Our target was a bacterial DapH/DapD/GlmU-related protein, possibly a single domain of it: NFIKIGKRSNIQDLSTVHVWHREFDKKGKLRDAGFPTIIGDDVTIGHNCVIHACVIKNRVLIGMNAVIMDNALIEEDSIVGAGSVVTKGKKFPPRSLILGNPAKFVRELNDEEVSFLKQSALNYVDFKNEFLKDL

We started from this 77-residue minibinder: SNDDDSDDIELLLKLGGQLFVDDDVLYIRVKTKKLLEQMLPQMESLAKQGKRVIVKVENKGDDVSDIPPPPGVRVSN

Co-folded model of the target and the binder:
């Protein structure tokens, strides 16, 4: 399985990203197809997160110390609060504020919050440019 | 996309550094020269797959000038 990370996305330090690997039996027959990790455009993944075999769509902010487990789906323009645990298979619609352990939908994001997500990704571009100045 | 990418990216992220992605360019900040040296094979593998890899070592006390960067990989402090 694969990891895909979209444009202008960043993963802060101490975070891990894993896939559910394919497994074959002793005869070489596929026993478990696994699951990829797909991270969209303009995504910020905070410090010390665990991102495991899930789909995170565009303009999502994953707060520090959050865990996103297998087969979870976080749709566009959403925030997962710091320290939250999104359990296996959970699906959240676009514009969700997602908090807790186990994480739950709390409310819809307002327009200002969605605009902040877009601006957060643009701040990554400024960091990249500072990175390039030192080369 | 390619299954081979997952092993290289997973191993790069194990260094605990920051990863920023823009198109085919991977910007990686790692803590130390030792960690950079451990990951050079994976960075070279990603470069052979068409990625551009730009890596900085955060520890300013580490001298990276003696590391020959693989093709497609740039290294700095």
């Amino acid at each position: 399985n694969f990891i895909k990370i979209g444009k202008r996305s960043n993963i802060q330090d101490l975070s891990t990203v894993h896939v559910w690997h394919r497994e074959f039996d002793k005869k070489g027959k596929l026993r478990d197809a696994g699951f990829p990790t797909i991270i969209g455009d303009d995504v910020t993944i905070g410090h010390n997160c665990v991102i495991h075999a899930c789909v995170i769509k565009n303009r999502v902010l994953i707060g520090m110390n959050a865990v996103i487990m297998d087969n979870a789906l976080i749709e566009e323009d959403s925030i997962v609060g710091a320290g939250s645990v999104v359990t296996k298979g959970k699906k959240f619609p676009p514009r969700s504020l997602i908090l807790g352990n186990p994480a739950k939908f709390v409310r819809e994001l307002n327009d200002e919050e969605v605009s902040f997500l877009k601006q957060s990704a643009l701040n990554y571009v400024d960091f990249k440019n500072e990175f390039l100045k030192d080369l | 996309s390619n299954d081979d990418d997952s092993d290289d990216i997973e191993l790069l992220l194990k260094l605990g550094g920051q990863l920023f992605v823009d198109d085919d360019v991977l910007y990686i900040r790692v803590k130390t020269k030792k960690l950079l040296e451990q990951m050079l094979p994976q960075m070279e593998s990603l470069a052979k797959q068409g990625k551009r890899v730009i890596v900085k070592v955060e520890n300013k006390g580490d001298d990276v000038s003696d590391i020959p960067p693989p093709p497609g990989v740039r290294v700095s402090n």

Nothing was measured at the bench; every structure and every effect on binding was predicted by a model.

The first design combined Y27L and I54V, and predicted binding moved in neither direction. On the binder's second strand, Tyr27 had rested against the target's helical Lys128, Phe131 and Leu132, and leucine gave up only Leu132. On the third strand, Val54 still reached the target's Phe131 and Leu135. Smaller hydrophobic side chains apparently sufficed, but the starting sequence remained the current lead.

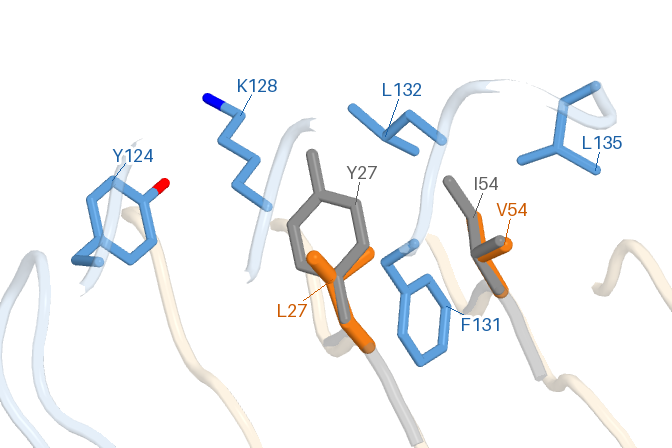
Y27L and I54V, with old side chains gray, new ones orange, and target residues including Lys128, Phe131 and Leu135 blue. Throughout, dashed lines are the polar contacts of just the one model drawn; the text follows the consensus of the predictions, so the two can differ.

The Q18E, R74I variant looked like neither a better nor a worse predicted binder. In the first strand, Glu18 lost glutamine's hydrogen bond to the target's Gln12 and put a negative charge beside its Asp13. In the fourth, Ile74 settled against target Leu135, which arginine had only grazed. These effects may have cancelled.

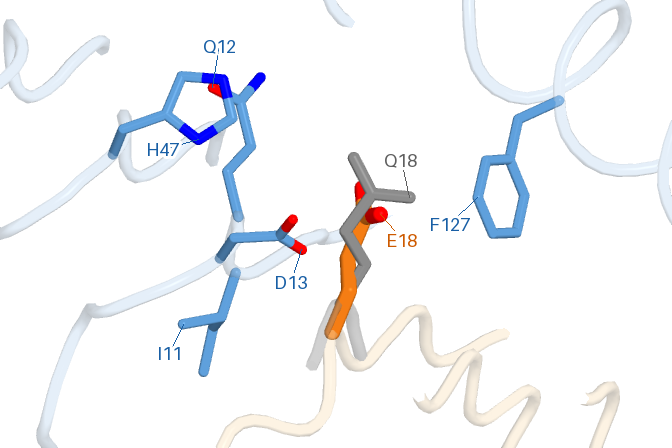
Q18E beside the target's Gln12 and Asp13.

For G17P with V25L, the computed verdict was beneficial, and this became the current lead. In a binder loop, Pro17 brushed the target from Ile11 to Leu14, while Leu25, on the second strand, newly grazed target Lys128. The binder's Arg74 also came to rest on target Leu135. Proline may have stiffened the loop, though neither change was tested alone.

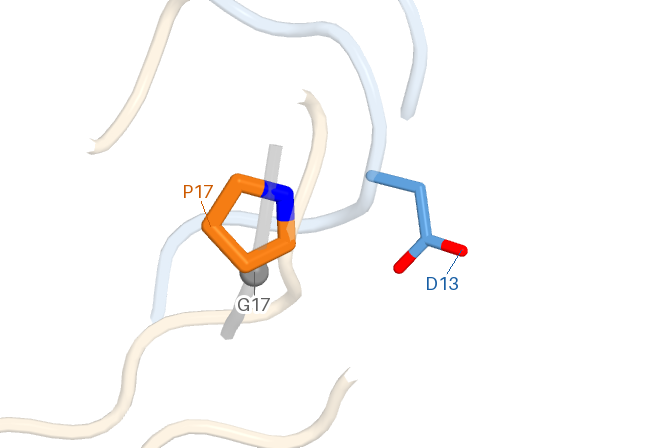
G17P near the target's Asp13.

With S1G, predicted affinity stayed flat. Neither residue at the binder's tip held on to the target, and losing the hydrogen bond from binder Asp3 to the backbone of target Asn1 carried no apparent cost.

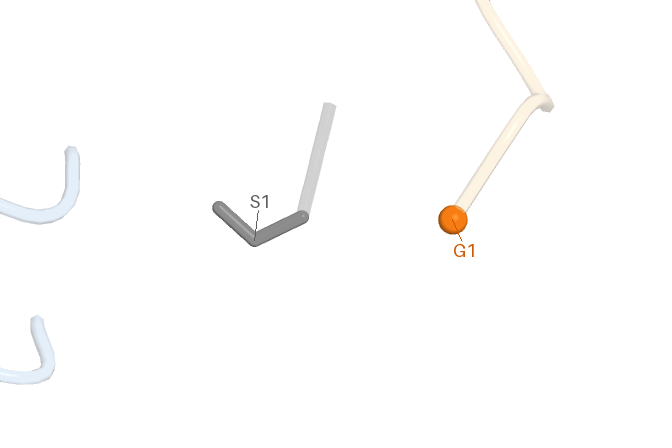
S1G, with the old binder laid onto the new pose and no target residue close enough to draw.

Next came E10N with Y27T, and predicted binding went sharply downward. Glu10, on the binder's first helix, had touched the target's Ile3 and His18 and hydrogen-bonded to its Val19 backbone, while Tyr27 had leaned on its Phe131. The variant could not be placed reliably, so I could only infer that one or both shorter side chains fell out of reach.

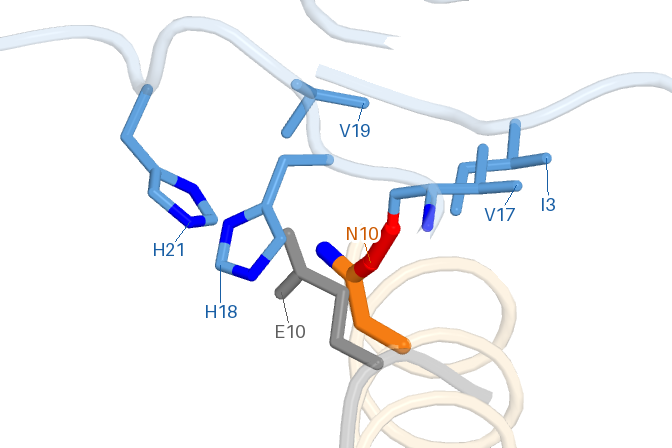
E10N among the target's Ile3, His18, Val19 and His21.

The Q18E, Y27L variant looked like a better predicted binder, and it became the current lead. Leu27 met the target's Lys128 and Phe131, where tyrosine had met only Phe131, and binder Lys56 gained a hydrogen bond to that phenylalanine's backbone. Glu18 lost glutamine's contacts with target Gln12 and again sat near Asp13. Both changes had appeared in neutral designs, so their pairing or the new background probably mattered.

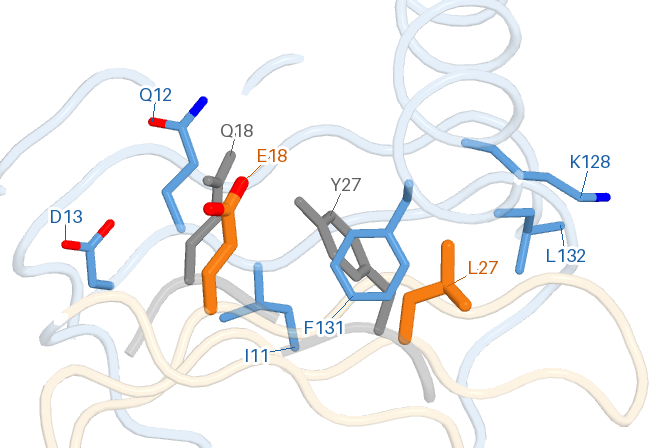
Q18E and Y27L with the target's Gln12, Asp13, Lys128 and Phe131.

For F20Q with D23W, the computed verdict was severely detrimental. The binder's Phe20, on the first strand, had bridged the target's Arg8 and Asn10 and its helical Tyr124 and Lys128. Asp23, in the following loop, had lain against target Lys7. No trustworthy complex emerged; losing the aromatic bridge was a plausible cause, as was the bulk of tryptophan.

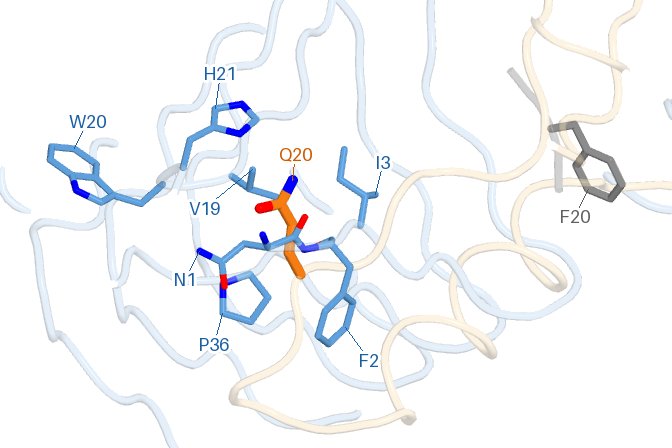
F20Q laid onto the earlier design's pose, with target residues including Phe2, Ile3 and Trp20.

With N2Y, L13A, L19W and D23G together, predicted affinity was far down. Leu13, on the binder's first helix, had covered the target's Ile11 and Val17, whereas alanine met only its Thr16. On the first strand, Trp19 kept the backbone pairing with target Ile11 and added contacts with Ile5 and Asn10. Gly23 nearly let go of target Lys7, and binder position 2 stayed unengaged. Tryptophan's additions apparently could not offset the packing lost elsewhere.

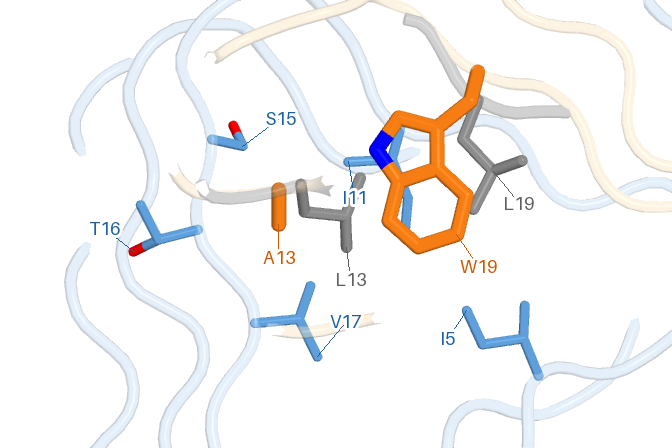
L19W and L13A against the target's Ile5, Ile11, Thr16 and Val17.

S1D with F20Y left predicted binding where it was. Asp1, like serine, found no lasting partner. Tyr20 kept the target's Arg8, Tyr124 and Lys128 and exchanged Asn10 for Phe127, while binder Gly16 gained a backbone hydrogen bond with target Leu14. Either aromatic ring seemed to fit.

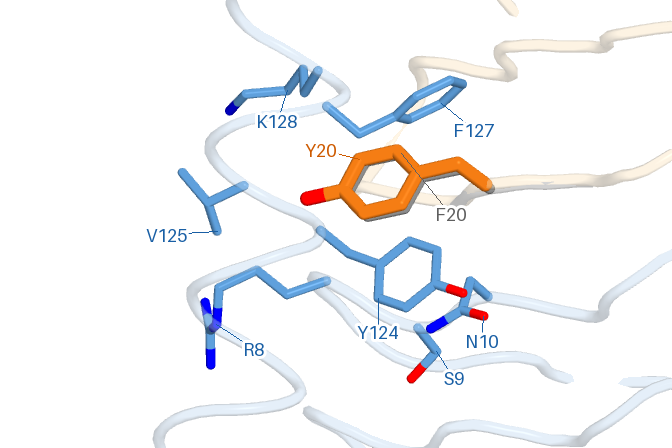
F20Y among the target's Arg8, Tyr124, Phe127 and Lys128.

The I9V variant looked like a worse predicted binder than the current lead. Ile9, on the first helix, had pressed against the target's Ile3, but valine only skimmed Ile3 and Ile5. Being a carbon smaller probably loosened the fit against this hydrophobic strand, even though binder Glu18 no longer sat close to target Asp13.

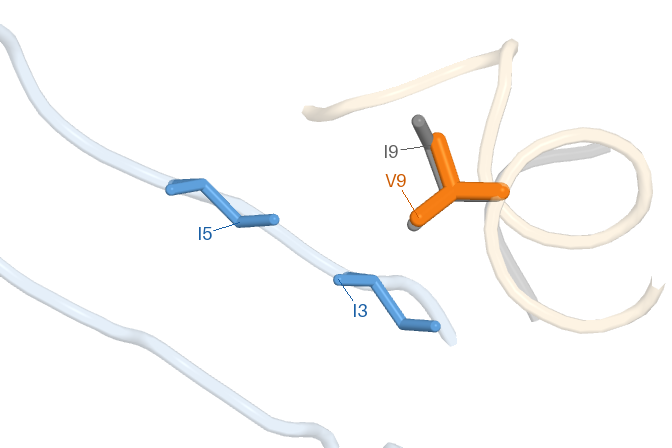
I9V facing the target's Ile3 and Ile5.

For S6T, I9V, E10M and L13M, the computed verdict was strongly detrimental, with no dependable placement. This rewrote the binding face of the first helix, where Ser6 had touched the target's Phe2 and Ile3, Ile9 its Ile3, and Leu13 its Ile11 and Val17. Methionine was also ill suited to replace Glu10's hydrogen bonds to target His18 and His21, but the blame could not be apportioned.

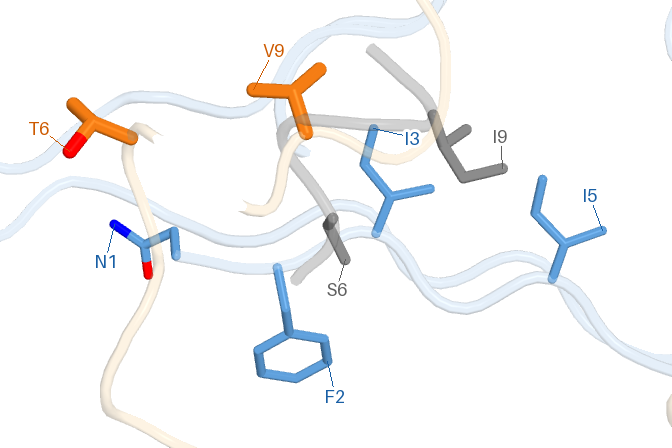
S6T and I9V laid onto the earlier design's pose, beside the target's Phe2, Ile3 and Ile5.

With D22S, D23Q, L27M and I28L, predicted affinity fell steeply, and the binder's position became uncertain. Serine removed the charge behind Asp22's salt bridge to target Lys128, which was one possible cause. The other changes altered side chains that had met the target's Lys7, Lys128 and Phe131, though Ile28's contact had been faint.

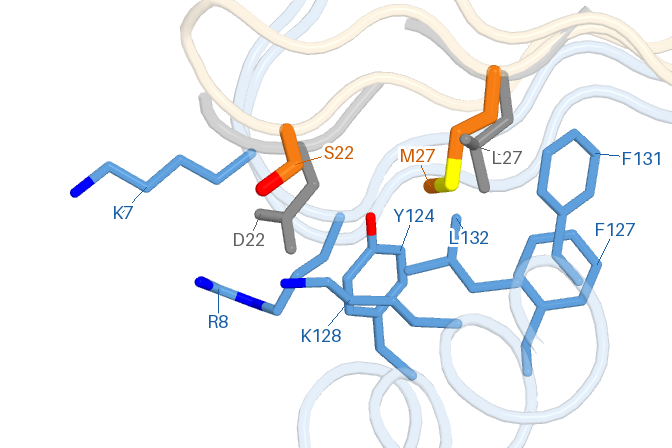
L27M and D22S near the target's Lys7, Lys128 and Phe131.

D4I with K14S, both in the first helix, sent predicted binding neither up nor down. The previously unengaged position 4 gained a backbone hydrogen bond with target Ile3, and Ser14 grazed target Thr16 but no longer His18. Meanwhile binder Glu10 traded its bond to His18 for the target's Val19 backbone, and binder Leu13 slipped off target Ile11. Gains and losses seemed to balance.

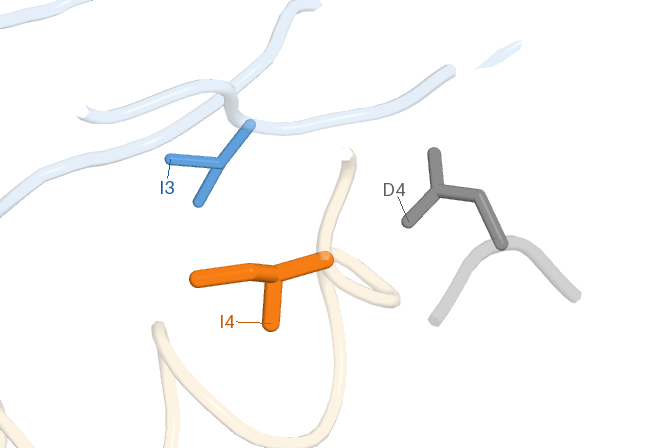
D4I beside the target's Ile3, with the old binder laid onto the new pose.

The D8A, L11E, I54V, R74I variant looked like a better predicted binder and took over as the current lead. Positions 8 and 11, on the first helix, stayed clear of the target. Val54 kept the target's Phe131 and Leu135, and Ile74 offered that leucine a fully hydrophobic neighbour in place of arginine. Binder Gly16 gained the backbone bond with target Leu14, but a neutral design had shown that too, so the contacts did not settle the cause.

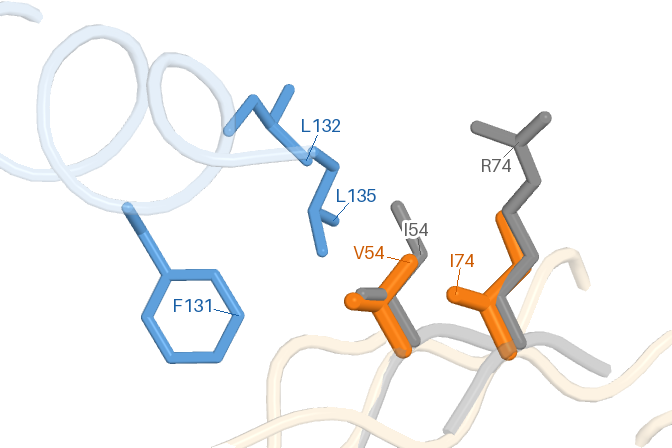
I54V and R74I by the target's Phe131, Leu132 and Leu135.

For L13I with K14V, the computed verdict was heavily detrimental, and no convincing complex formed. The binder's Leu13 had nestled against the target's Ile11 and Val17, while Lys14 had only brushed its Thr16 and His18. Adjacent beta-branched residues may have strained the helix or spoiled that fit.

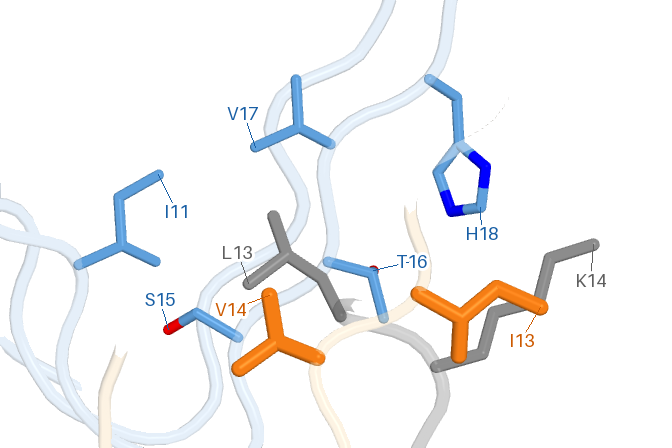
K14V and L13I laid onto the earlier design's pose, near the target's Ile11, Thr16, Val17 and His18.

With D3S and I74V, predicted affinity was flat. Ser3 gave up a faint touch on the target's Asn1, and Val74 still reached its Leu135, suggesting that the smaller hydrophobic residue was enough.

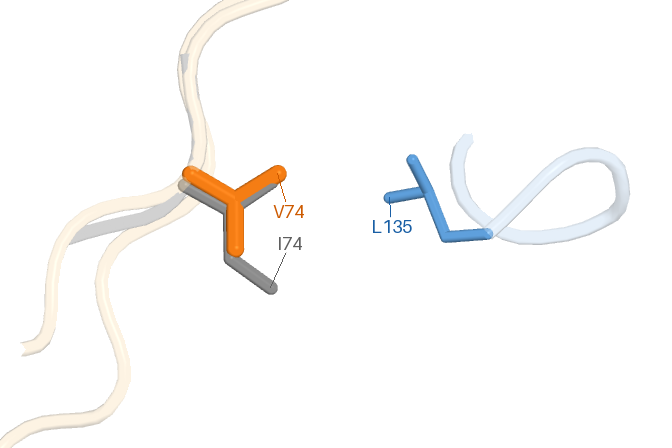
I74V next to the target's Leu135.

Q49N sent predicted binding upward and was kept in the current lead. Neither amide, on the binder's second helix, had a lasting target contact. Elsewhere, binder Glu58 approached the like-charged target Asp13, and binder Ile9 lost its packing on target Ile3. Those contacts did not explain the gain, and they made my reading of I9V less certain.

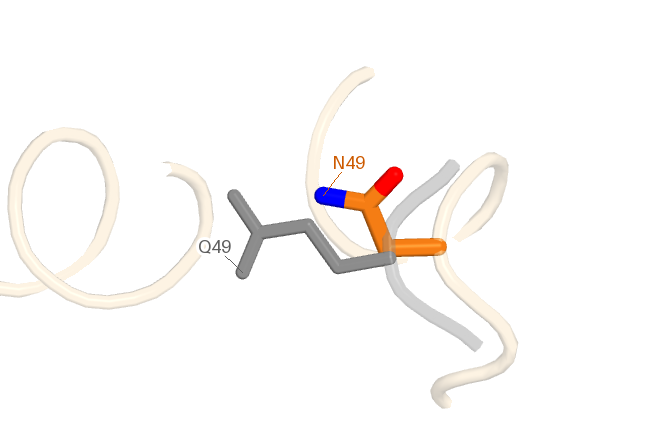
Q49N, with no target residue close enough to draw.

The D7A, I28F variant looked no better and no worse as a predicted binder. Position 7, on the first helix, stayed off the interface, and Phe28, on the second strand, only skimmed target Phe131, as isoleucine had. The binder's Leu13, Arg29 and Lys31 lost contacts with the target's Ile11, Phe127 and Asp13, respectively, without evident cost.

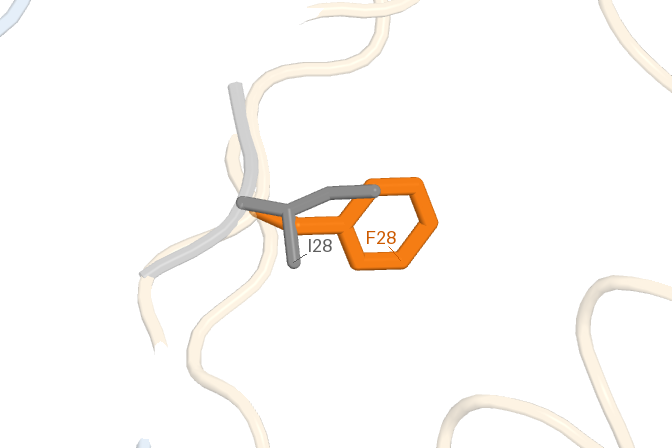
I28F, with no target residue near enough to show.

For E58L, the computed verdict was inconsequential. Leucine removed a negative charge from a binder loop near target Asp13 but found no partner itself. Binder Glu18 also left that aspartate's vicinity, while binder Lys31 lost its salt bridge to it, perhaps offsetting the relief.

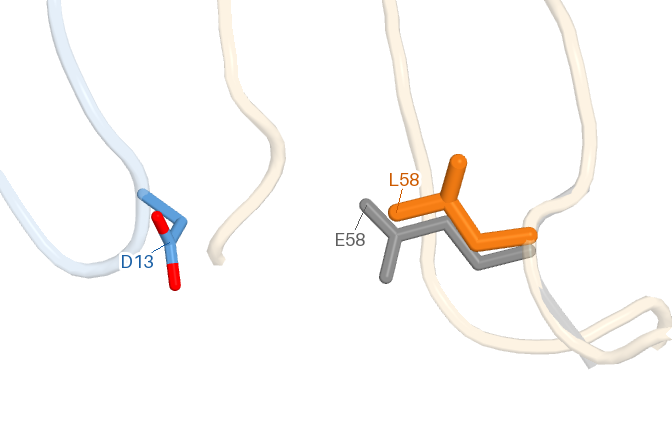
E58L and the target's Asp13.

The best design overall was therefore the one completed by Q49N, which also carried G17P, V25L, Q18E, Y27L, D8A, L11E, I54V and R74I. It was predicted to bind far better than the start, with a confidently modelled interface: SNDDDSDAIEELLKLGPELFVDDDLLLIRVKTKKLLEQMLPQMESLAKNGKRVVVKVENKGDDVSDIPPPPGVIVSN

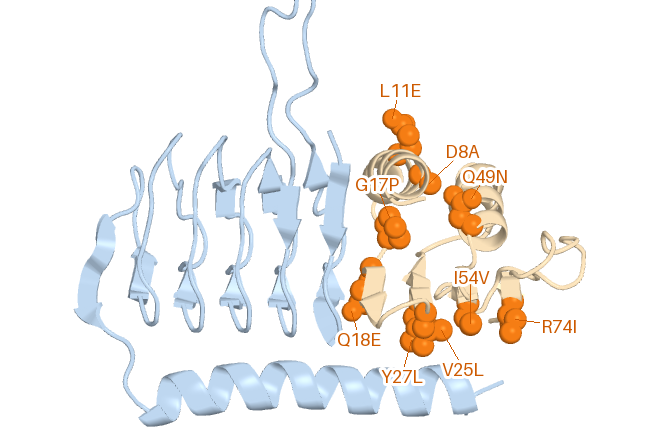
The whole final complex, with the target pale blue, the binder pale orange and side chains that differ from the start as orange spheres.

So what did this target want? The predictions favored a binder that paired backbone to backbone with it, Leu19 with target Ile11 and Val21 with target Arg8 and Ser9. They favored an aromatic ring at binder position 20, reaching the target's Tyr124 and Phe127, and the best design kept Asp22 opposite target Lys128. Against the target helix around Lys128, Phe131 and Leu132, modest aliphatic side chains served well: leucine at binder positions 25 and 27, and valine at 54.

On the binder's first helix, the predictions favored keeping Ser6, isoleucine over valine at 9, glutamate at 10 to hydrogen-bond with target His18, and leucine at 13 against target Ile11 and Val17. Negative charge near target Asp13 was tolerated. What they argued against was replacing the binder's Glu10 or Leu13, removing the ring at 20, or disturbing Asp22 and Asp23, although each of those warnings came from changes made in combination.